The target is a MarR-family DNA-binding transcriptional regulator from Actinomycetes.

Target sequence: MCGRGVKLVADVPGMPPTGQLLVGLARLGQAVRMEAWRNAGPHHLSPLQADIILLLHGRGGALRQGEIVTALASTPPTVSDAVKVLRKKELVDAGRDPGDARVMLLGLTPAGHDEAARLAIQSEKLTDAVSALDPADFAAMLRGMTHLMRELQDRRAIPVSQMCLTCRFFVPQAHADPLRPHHCDFVDAPFGDAELRVTCPDHDPA

Starting minibinder: NREDIIDKIERAEERIEILTTTFLVIMDYDVRNNLNDADSIADGEYHLKEFIEKFKKYFGAYLRYAEKLRRL

Modelled complex:
């Protein structure tokens, strides 16, 4: 006798407006930036200083300052000031390239690597959330994000990123495999949308 | 074309040189500072794995383009 009165509270909107996507992007961007400031740690690192530490750690190598400027879409004076602070804190060190003494390379000290590990752990909430995405959703978001970034770069609304879509080595739809249809002509390997780079150390503009 | 293949070979060589230099700097710091506790060993193993993975990638590309150049 009691099967009536079950109400479904359903509000299924029509096509989502552009505004909803923009609100979502704004809130995700704020979450990323707030997390970086909240996790500045005992060294009191700015978001840029933390980005430099993570960049050097993730590249597994030393970089020239100009490479840091390009990879982080920053400016030479801004990066120079940040590097100076990081060197004073003994998180980054400078050395001459053994093969060319005119070249100055910046790398992490042991303390810098420890700080990179701490920064990576402190961002695990966002990483866990991204990792929980279904693979198809992950690929669709990454594809959509890189196309949006290219559109904004073409309009000069954001700095140029070193991403696959603007790389001369990027050959879209080179293969019949729907999972890995693209090709990178530098490393000579197929890849798919889930592997698109928004920052790549091997980038060369088309 | 020949010039493009040479450019890719030279880029791969540069990446390998940077990887090797950086890895040696990290290893030298570990030796000089006697970093042999469990956390330091785990960190060293992470860097070795990163080095090997990236080395395989760039050296593989180098070999493929070196072979292409030889065939021209």
């Amino acid at each position: 006798m009691c099967g009536r009165g079950v109400k479904l509270v359903a509000d299924v909107p029509g096509m989502p407006p552009t505004g909803q996507l923009l609100v979502g992007l704004a809130r995700l961007g704020q979450a990323v930036r707030m997390e970086a400031w909240r996790n500045a740690g005992p060294h009191h690192l700015s978001p840029l200083q933390a980005d430099i530490i993570l960049l050097l750690h993730g590249r597994g190598g030393a970089l020239r300052q100009g490479e840091i400027v390009t990879a982080l879409a920053s400016t030479p004076p801004t990066v120079s000031d940040a590097v100076k602070v990081l060197r004073k804190k003994e998180l980054v060190d400078a050395g001459r390239d053994p093969g060319d003494a005119r070249v100055m390379l910046l790398g992490l000290t042991p303390a810098g690597h420890d700080e990179a590990a701490r920064l990576a752990i402190q961002s695990e909430k966002l990483t866990d959330a991204v990792s929980a995405l279904d693979p198809a959703d992950f690929a669709a978001m990454l594809r959509g994000m890189t196309h949006l970034m290219r559109e904004l770069q073409d309009r000069r609304a954001i700095p140029v990123s070193q991403m696959c879509l603007t790389c001369r080595f990027f050959v879209p739809q080179a293969h019949a495999d729907p999972l890995r249809p693209h090709h990178c002509d530098f490393v000579d390997a197929p890849f798919g949308d889930a592997e698109l780079r928004v920052t790549c150390p091997d980038h060369d503009p088309a | 074309n020949r010039e493009d293949i040479i450019d890719k070979i030279e880029r791969a060589e540069e990446r390998i040189e940077i990887l090797t230099t950086t890895f040696l700097v990290i290893m030298d710091y570990d030796v000089r500072n006697n970093l042999n506790d469990a956390d330091s060993i785990a960190d060293g193993e992470y860097h070795l794995k990163e080095f090997i993975e990236k080395f395989k990638k760039y050296f593989g590309a180098y070999l493929r383009y070196a072979e292409k150049l030889r065939r021209l």

Every structure and binding outcome here is a computed prediction, with no experimental measurement behind it.

## Round 1: Tyr58

What does Y58S do in the binder's second helix? Predicted binding is weaker, so the starting design remains the incumbent. Serine removes an aromatic ring, but neither design can be placed reliably on the target, so contacts cannot explain the loss.

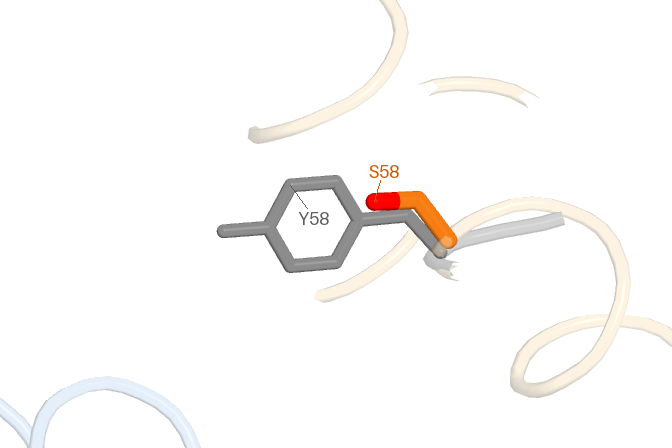
Y58S, with the old side chain gray and the new one orange; target residues, blue in other close-ups, are too distant to draw. Throughout, dashed lines are the polar contacts of just the one model drawn; the text goes by what most predictions agree on, which may be fewer bonds.

## Round 2: Asp7

How does D7H fare in the first helix? It scores below the incumbent. A negative charge is gone, but with the binding mode still uncertain, the cause is unclear.

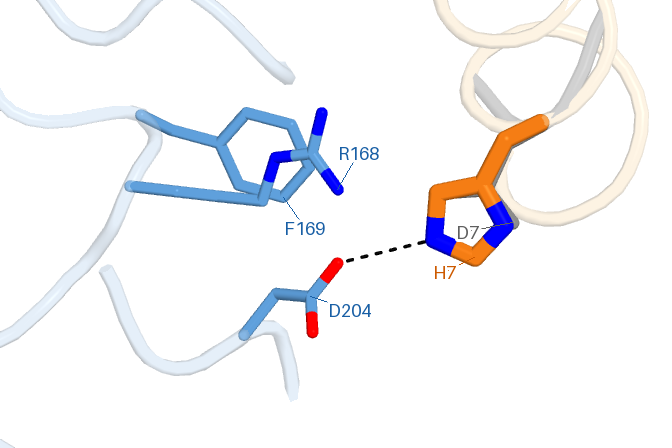
D7H with target Arg168, Phe169 and Asp204.

## Round 3: Arg15

What about R15H, further along that helix? It is predicted to diminish binding. Histidine is shorter than arginine and usually neutral, though again there are no dependable contacts to compare.

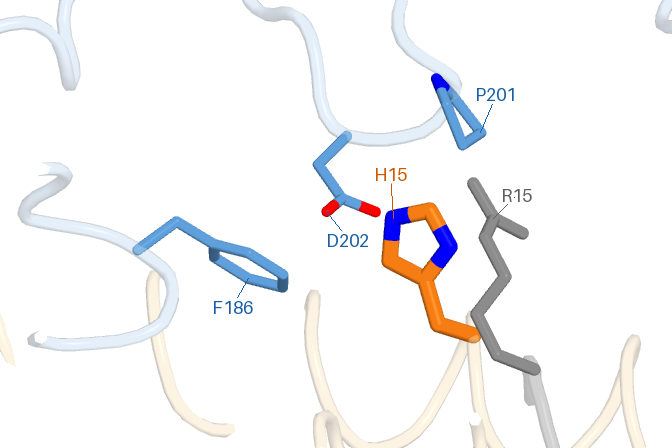
R15H beside target Phe186, Pro201 and Asp202.

## Round 4: Asp43

What happens when D43I makes a second-helix position hydrophobic? Predicted binding is far stronger, and this variant becomes the incumbent. The binder now has a well-defined placement, with Ile43 resting against target Asp114 and Ala117. The old aspartate would probably have repelled Asp114 here, whereas isoleucine offers an uncharged surface for packing.

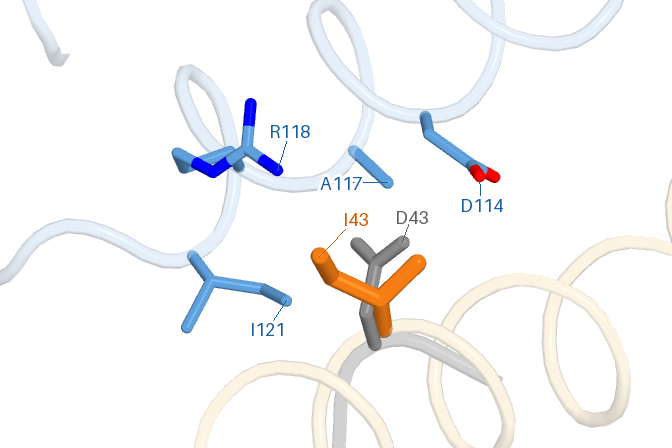
D43I among target Asp114, Ala117, Arg118 and Ile121.

## Round 5: Ala12 and Tyr46

How do A12R and Y46P perform together? They score far below the incumbent. Binder Ala12 had grazed target Phe186, and Tyr46 had covered target Ala117, Ala120 and Ile121; now the whole placement is uncertain. Proline probably disrupts the second helix and arginine may crowd Phe186, but their effects cannot be separated.

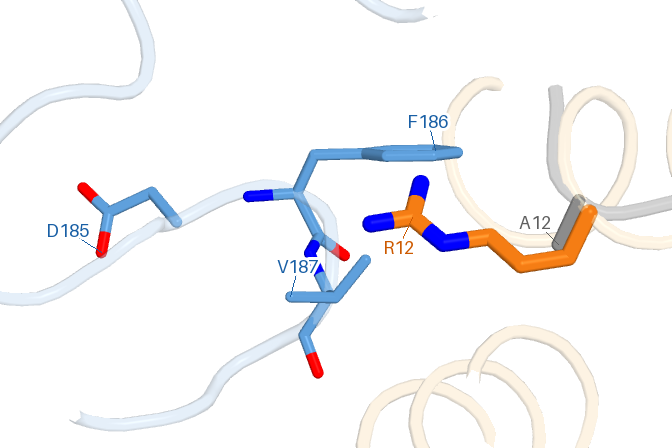
A12R overlaid on the earlier complex, near target Asp185, Phe186 and Val187.

## Round 6: Val25

Does lengthening a first-helix side chain with V25R matter? It is predicted to boost binding and is carried forward. Valine only brushed target Pro110, while arginine lies against it, suggesting that its long hydrocarbon stem supplies useful reach.

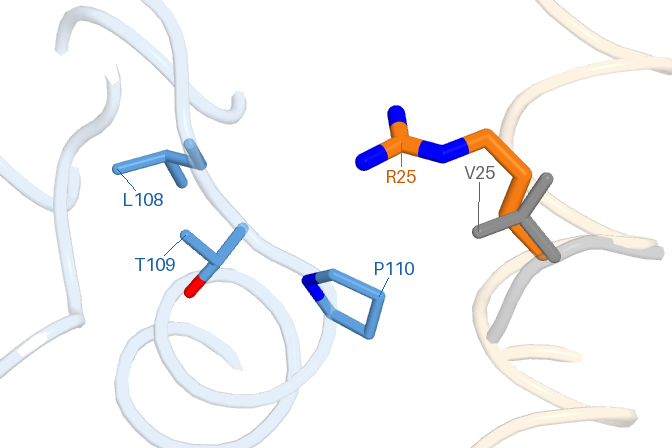
V25R with target Leu108, Thr109 and Pro110.

## Round 7: Tyr65

What does Y65R do near the end of the second helix? Predicted binding is much weaker. Tyrosine hydrogen-bonded to the backbone of target Asp185 and leaned on Asp188, but arginine finds no lasting partner. Binder Lys8, Ile18 and Arg25 also lose contacts, so the disturbance appears to spread.

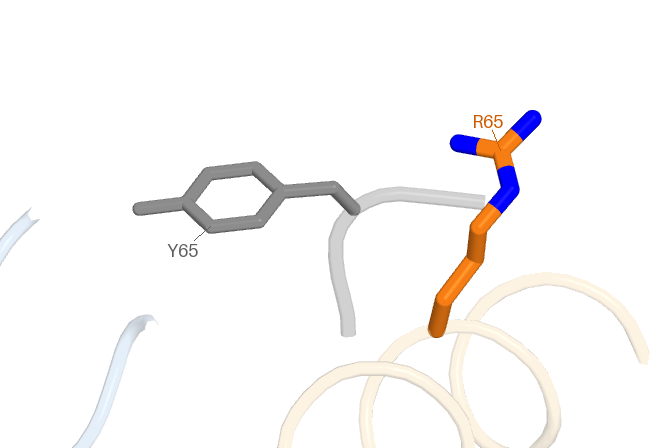
Y65R, with no target residue within drawing distance.

## Round 8: Ala12 and Asp30

What comes of pairing A12L with D30H in the first helix? The pair scores above the incumbent, and both are kept. Leu12 packs against target Phe186, which alanine hardly reached. His30 touches and hydrogen-bonds to target Asp114, where aspartate had put two negative charges close together. Either change could account for the gain.

Elsewhere, binder Arg15 and Tyr58 gain packing against target Phe186 and Val187, respectively. Binder Ile43 leaves target Ala117, and Lys57 loses a salt bridge to target Asp202.

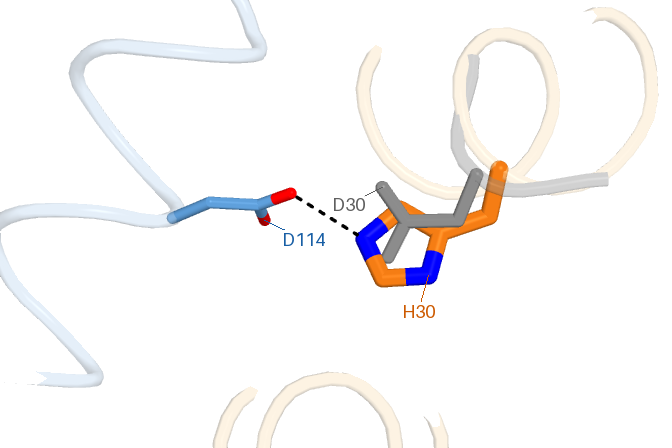
D30H next to target Asp114.

## Round 9: His30 and Tyr58

How does the binder respond to H30N with Y58K? Predicted binding is far weaker. Asn30 keeps the hydrogen bond to target Asp114 but not the packing. Lys58 still meets target Phe186 and forms a salt bridge with Asp202, yet lacks tyrosine's packing against Val187 and Asp202. Binder Lys8 also loses its hydrogen bond to target Asp185. A looser fit at either replaced position may be responsible.

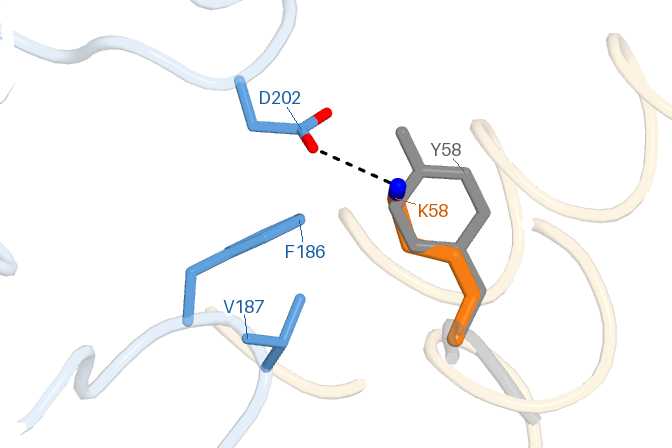
Y58K with target Phe186, Val187 and Asp202.

## Round 10: Lys54 and Tyr58

And K54H combined with Y58R? This variant scores below the incumbent. His54 gives up lysine's faint contact with target His57 and Gly58. Binder Arg58 forms a salt bridge with target Asp202 but leaves Phe186 and Val187. Charge pairing seems a poor substitute for the ring, although His54 may share the blame.

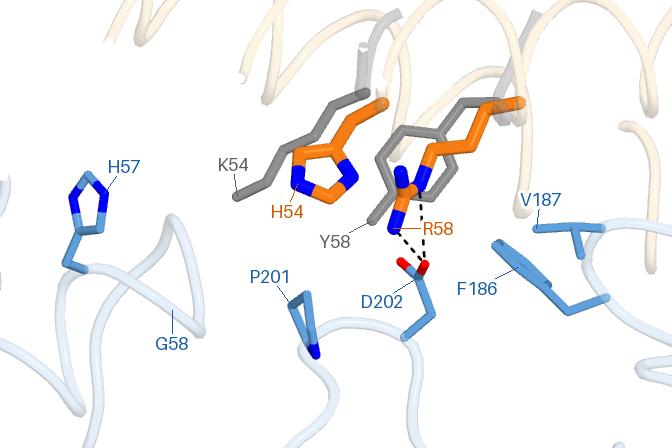
Y58R and K54H with target His57, Gly58, Phe186, Val187, Pro201 and Asp202.

## Round 11: Arg15

What follows from shortening a side chain with R15S? Predicted binding is about the same, and the incumbent stays. Arginine packed against target Phe186 and formed a salt bridge with Asp202, while serine scarcely reaches either. Those contacts apparently bring little net benefit in this design.

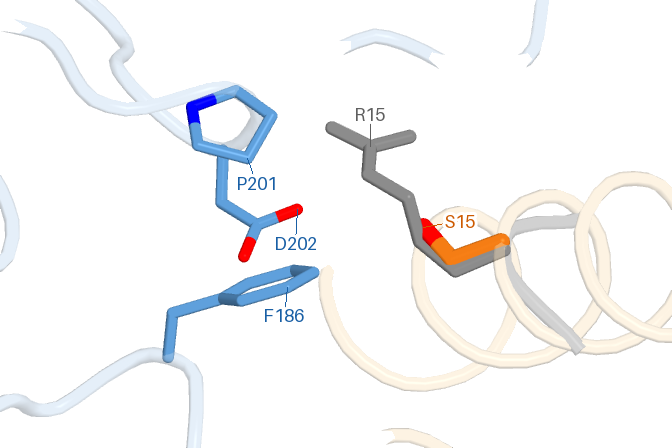
R15S near target Phe186, Pro201 and Asp202.

## Round 12: Ala61

Does removing one methyl group with A61G register? It is predicted to diminish binding sharply. Alanine sat against target Val187, and with glycine the binder has no reliable placement. Lost packing and a more flexible second helix are both plausible causes.

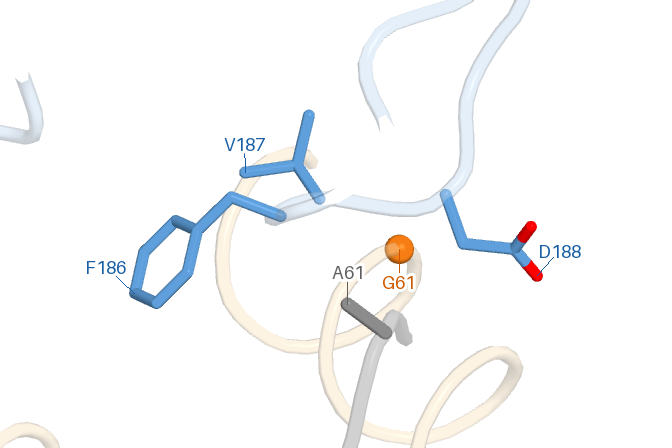
A61G overlaid on the earlier complex, with target Phe186, Val187 and Asp188.

## Round 13: Arg25

What if R25V restores the starting valine? The result scores far below the incumbent. The binder shifts, and Val25 meets target His57 where arginine had met Pro110. Binder Thr22 loses target Gly60 and His113, and Arg15 moves its packing from target Phe186 to Asp202. Binder Arg11 and Ile18 find new contacts, apparently without compensating. Arg25 may help hold the first helix in position.

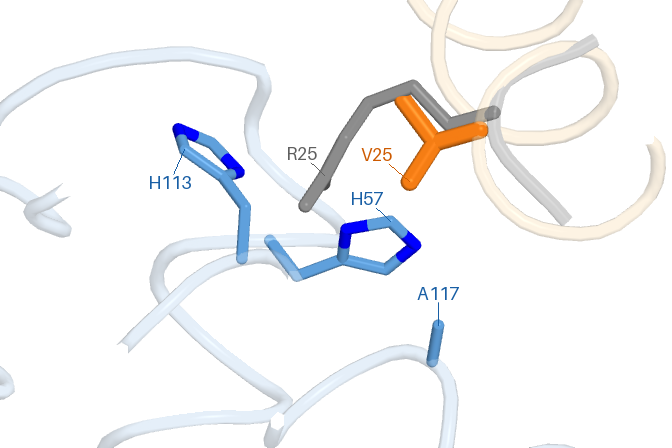
R25V with target His57, His113 and Ala117.

## Round 14: Lys57 and Tyr65

Where do K57T and Y65Q leave the design? Predicted binding is essentially unchanged, and neither is kept. Thr57 has less contact with target Val187 but removes a positive charge near Arg197. Gln65 loses tyrosine's packing against target Asp188, keeps the hydrogen bond to Asp185's backbone and adds one to Phe186's. Other contacts change too, including the loss of binder Arg64's salt bridge to Asp188, so gains and losses may cancel.

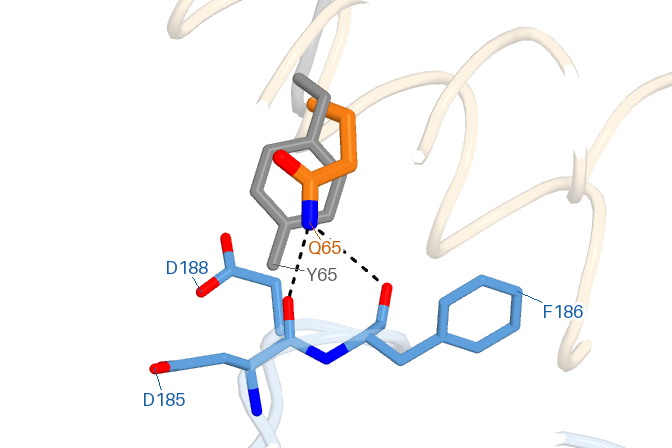
Y65Q beside target Asp185, Phe186 and Asp188.

## Round 15: Asp7

What is the effect of removing a charge with D7Q? It scores about level with the incumbent, which stays. Aspartate's salt bridge to target Arg168 disappears and glutamine makes no consistent contact, suggesting that this bridge is dispensable.

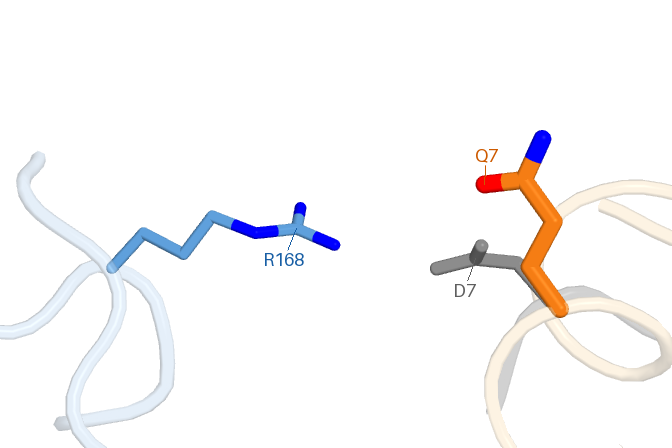
D7Q with target Arg168.

## Round 16: Tyr29 and Tyr58

How do two tyrosine replacements, Y29H and Y58G, turn out? Together they are predicted to diminish binding greatly. Binder Tyr29 had rested on target Pro110 and Ala111, and Tyr58 on target Phe186, Val187 and Asp202. The variant cannot be placed with confidence. Losing the ring at 58 is a likely cause, though His29 may contribute.

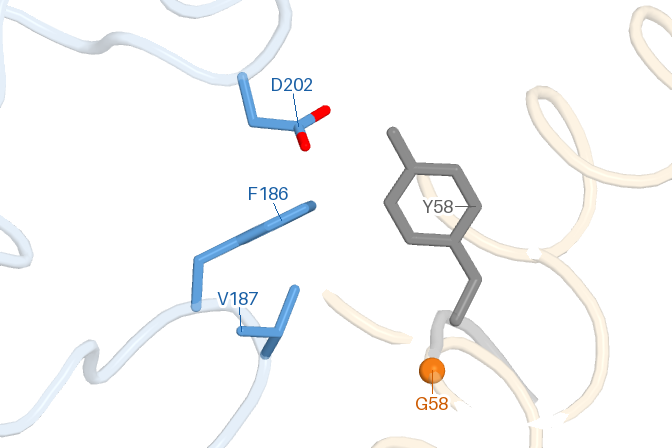
Y58G overlaid on the earlier complex, with target Phe186, Val187 and Asp202.

## Round 17: Ile43 and Tyr65

What do the smaller side chains of I43V and Y65N bring? Predicted binding holds roughly steady, and the incumbent remains. Val43 packs against target Asp114 and Ala117, where isoleucine met Asp114 and Arg118. Asn65 loses tyrosine's contacts with target Asp185 and Asp188. Unless valine compensates, those contacts are not essential, so the Y65R penalty may owe something to arginine itself.

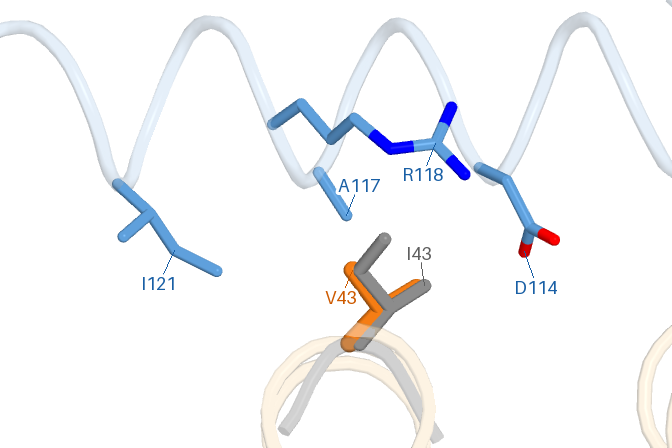
I43V among target Asp114, Ala117, Arg118 and Ile121.

## Round 18: His30

What does introducing a positive charge with H30K do? Predicted binding is weaker. Lysine forms a salt bridge with target Asp114 in place of histidine's hydrogen bond and packing. The ring's close fit appears to matter more than an opposite charge.

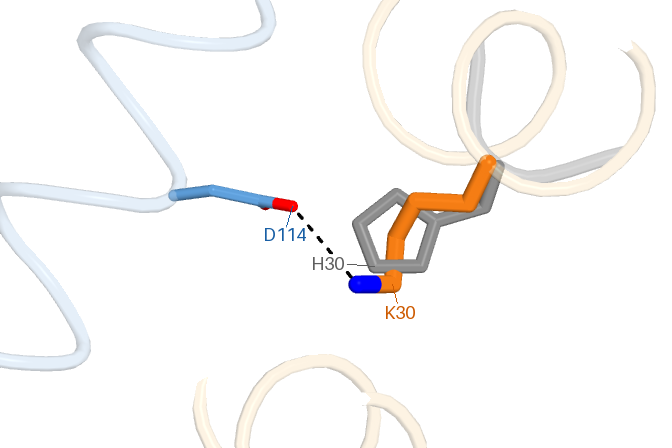
H30K next to target Asp114.

## What this target wants

The best design is the round 8 variant, which carries A12L, V25R, D30H and D43I and has far stronger predicted binding than the start.

Final sequence: NREDIIDKIERLEERIEILTTTFLRIMDYHVRNNLNDADSIAIGEYHLKEFIEKFKKYFGAYLRYAEKLRRL

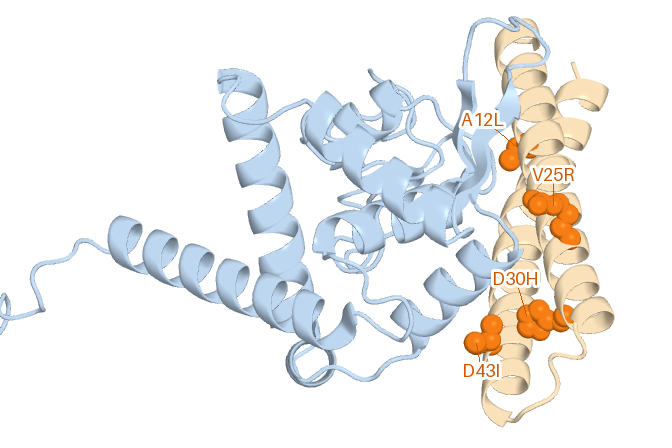
The final complex, with the target pale blue, the binder pale orange and side chains that differ from the start as orange spheres.

The predictions favor close packing on two parts of the target. Around target Asp114, they prefer a branched hydrophobic residue at binder position 43 and histidine at 30, with no acidic side chain at either. Nearby, target Pro110 is better served by the reach of Arg25 than by valine.

At target Phe186 and Val187, they favor the binder's aromatic Tyr58 and the methyl group of Ala61. Leu12 fits here too, although its benefit is seen only alongside His30. Position 65 appears to accept tyrosine or a neutral amide, but not arginine.

Salt bridges look less important: those from binder Asp7 and Arg15 can go with little predicted cost, and variants with new ones at 30 or 58 score below the incumbent. The predictions argue against trading a well-packed ring for a charge, and against putting glycine or, probably, proline into the helices where they meet the target.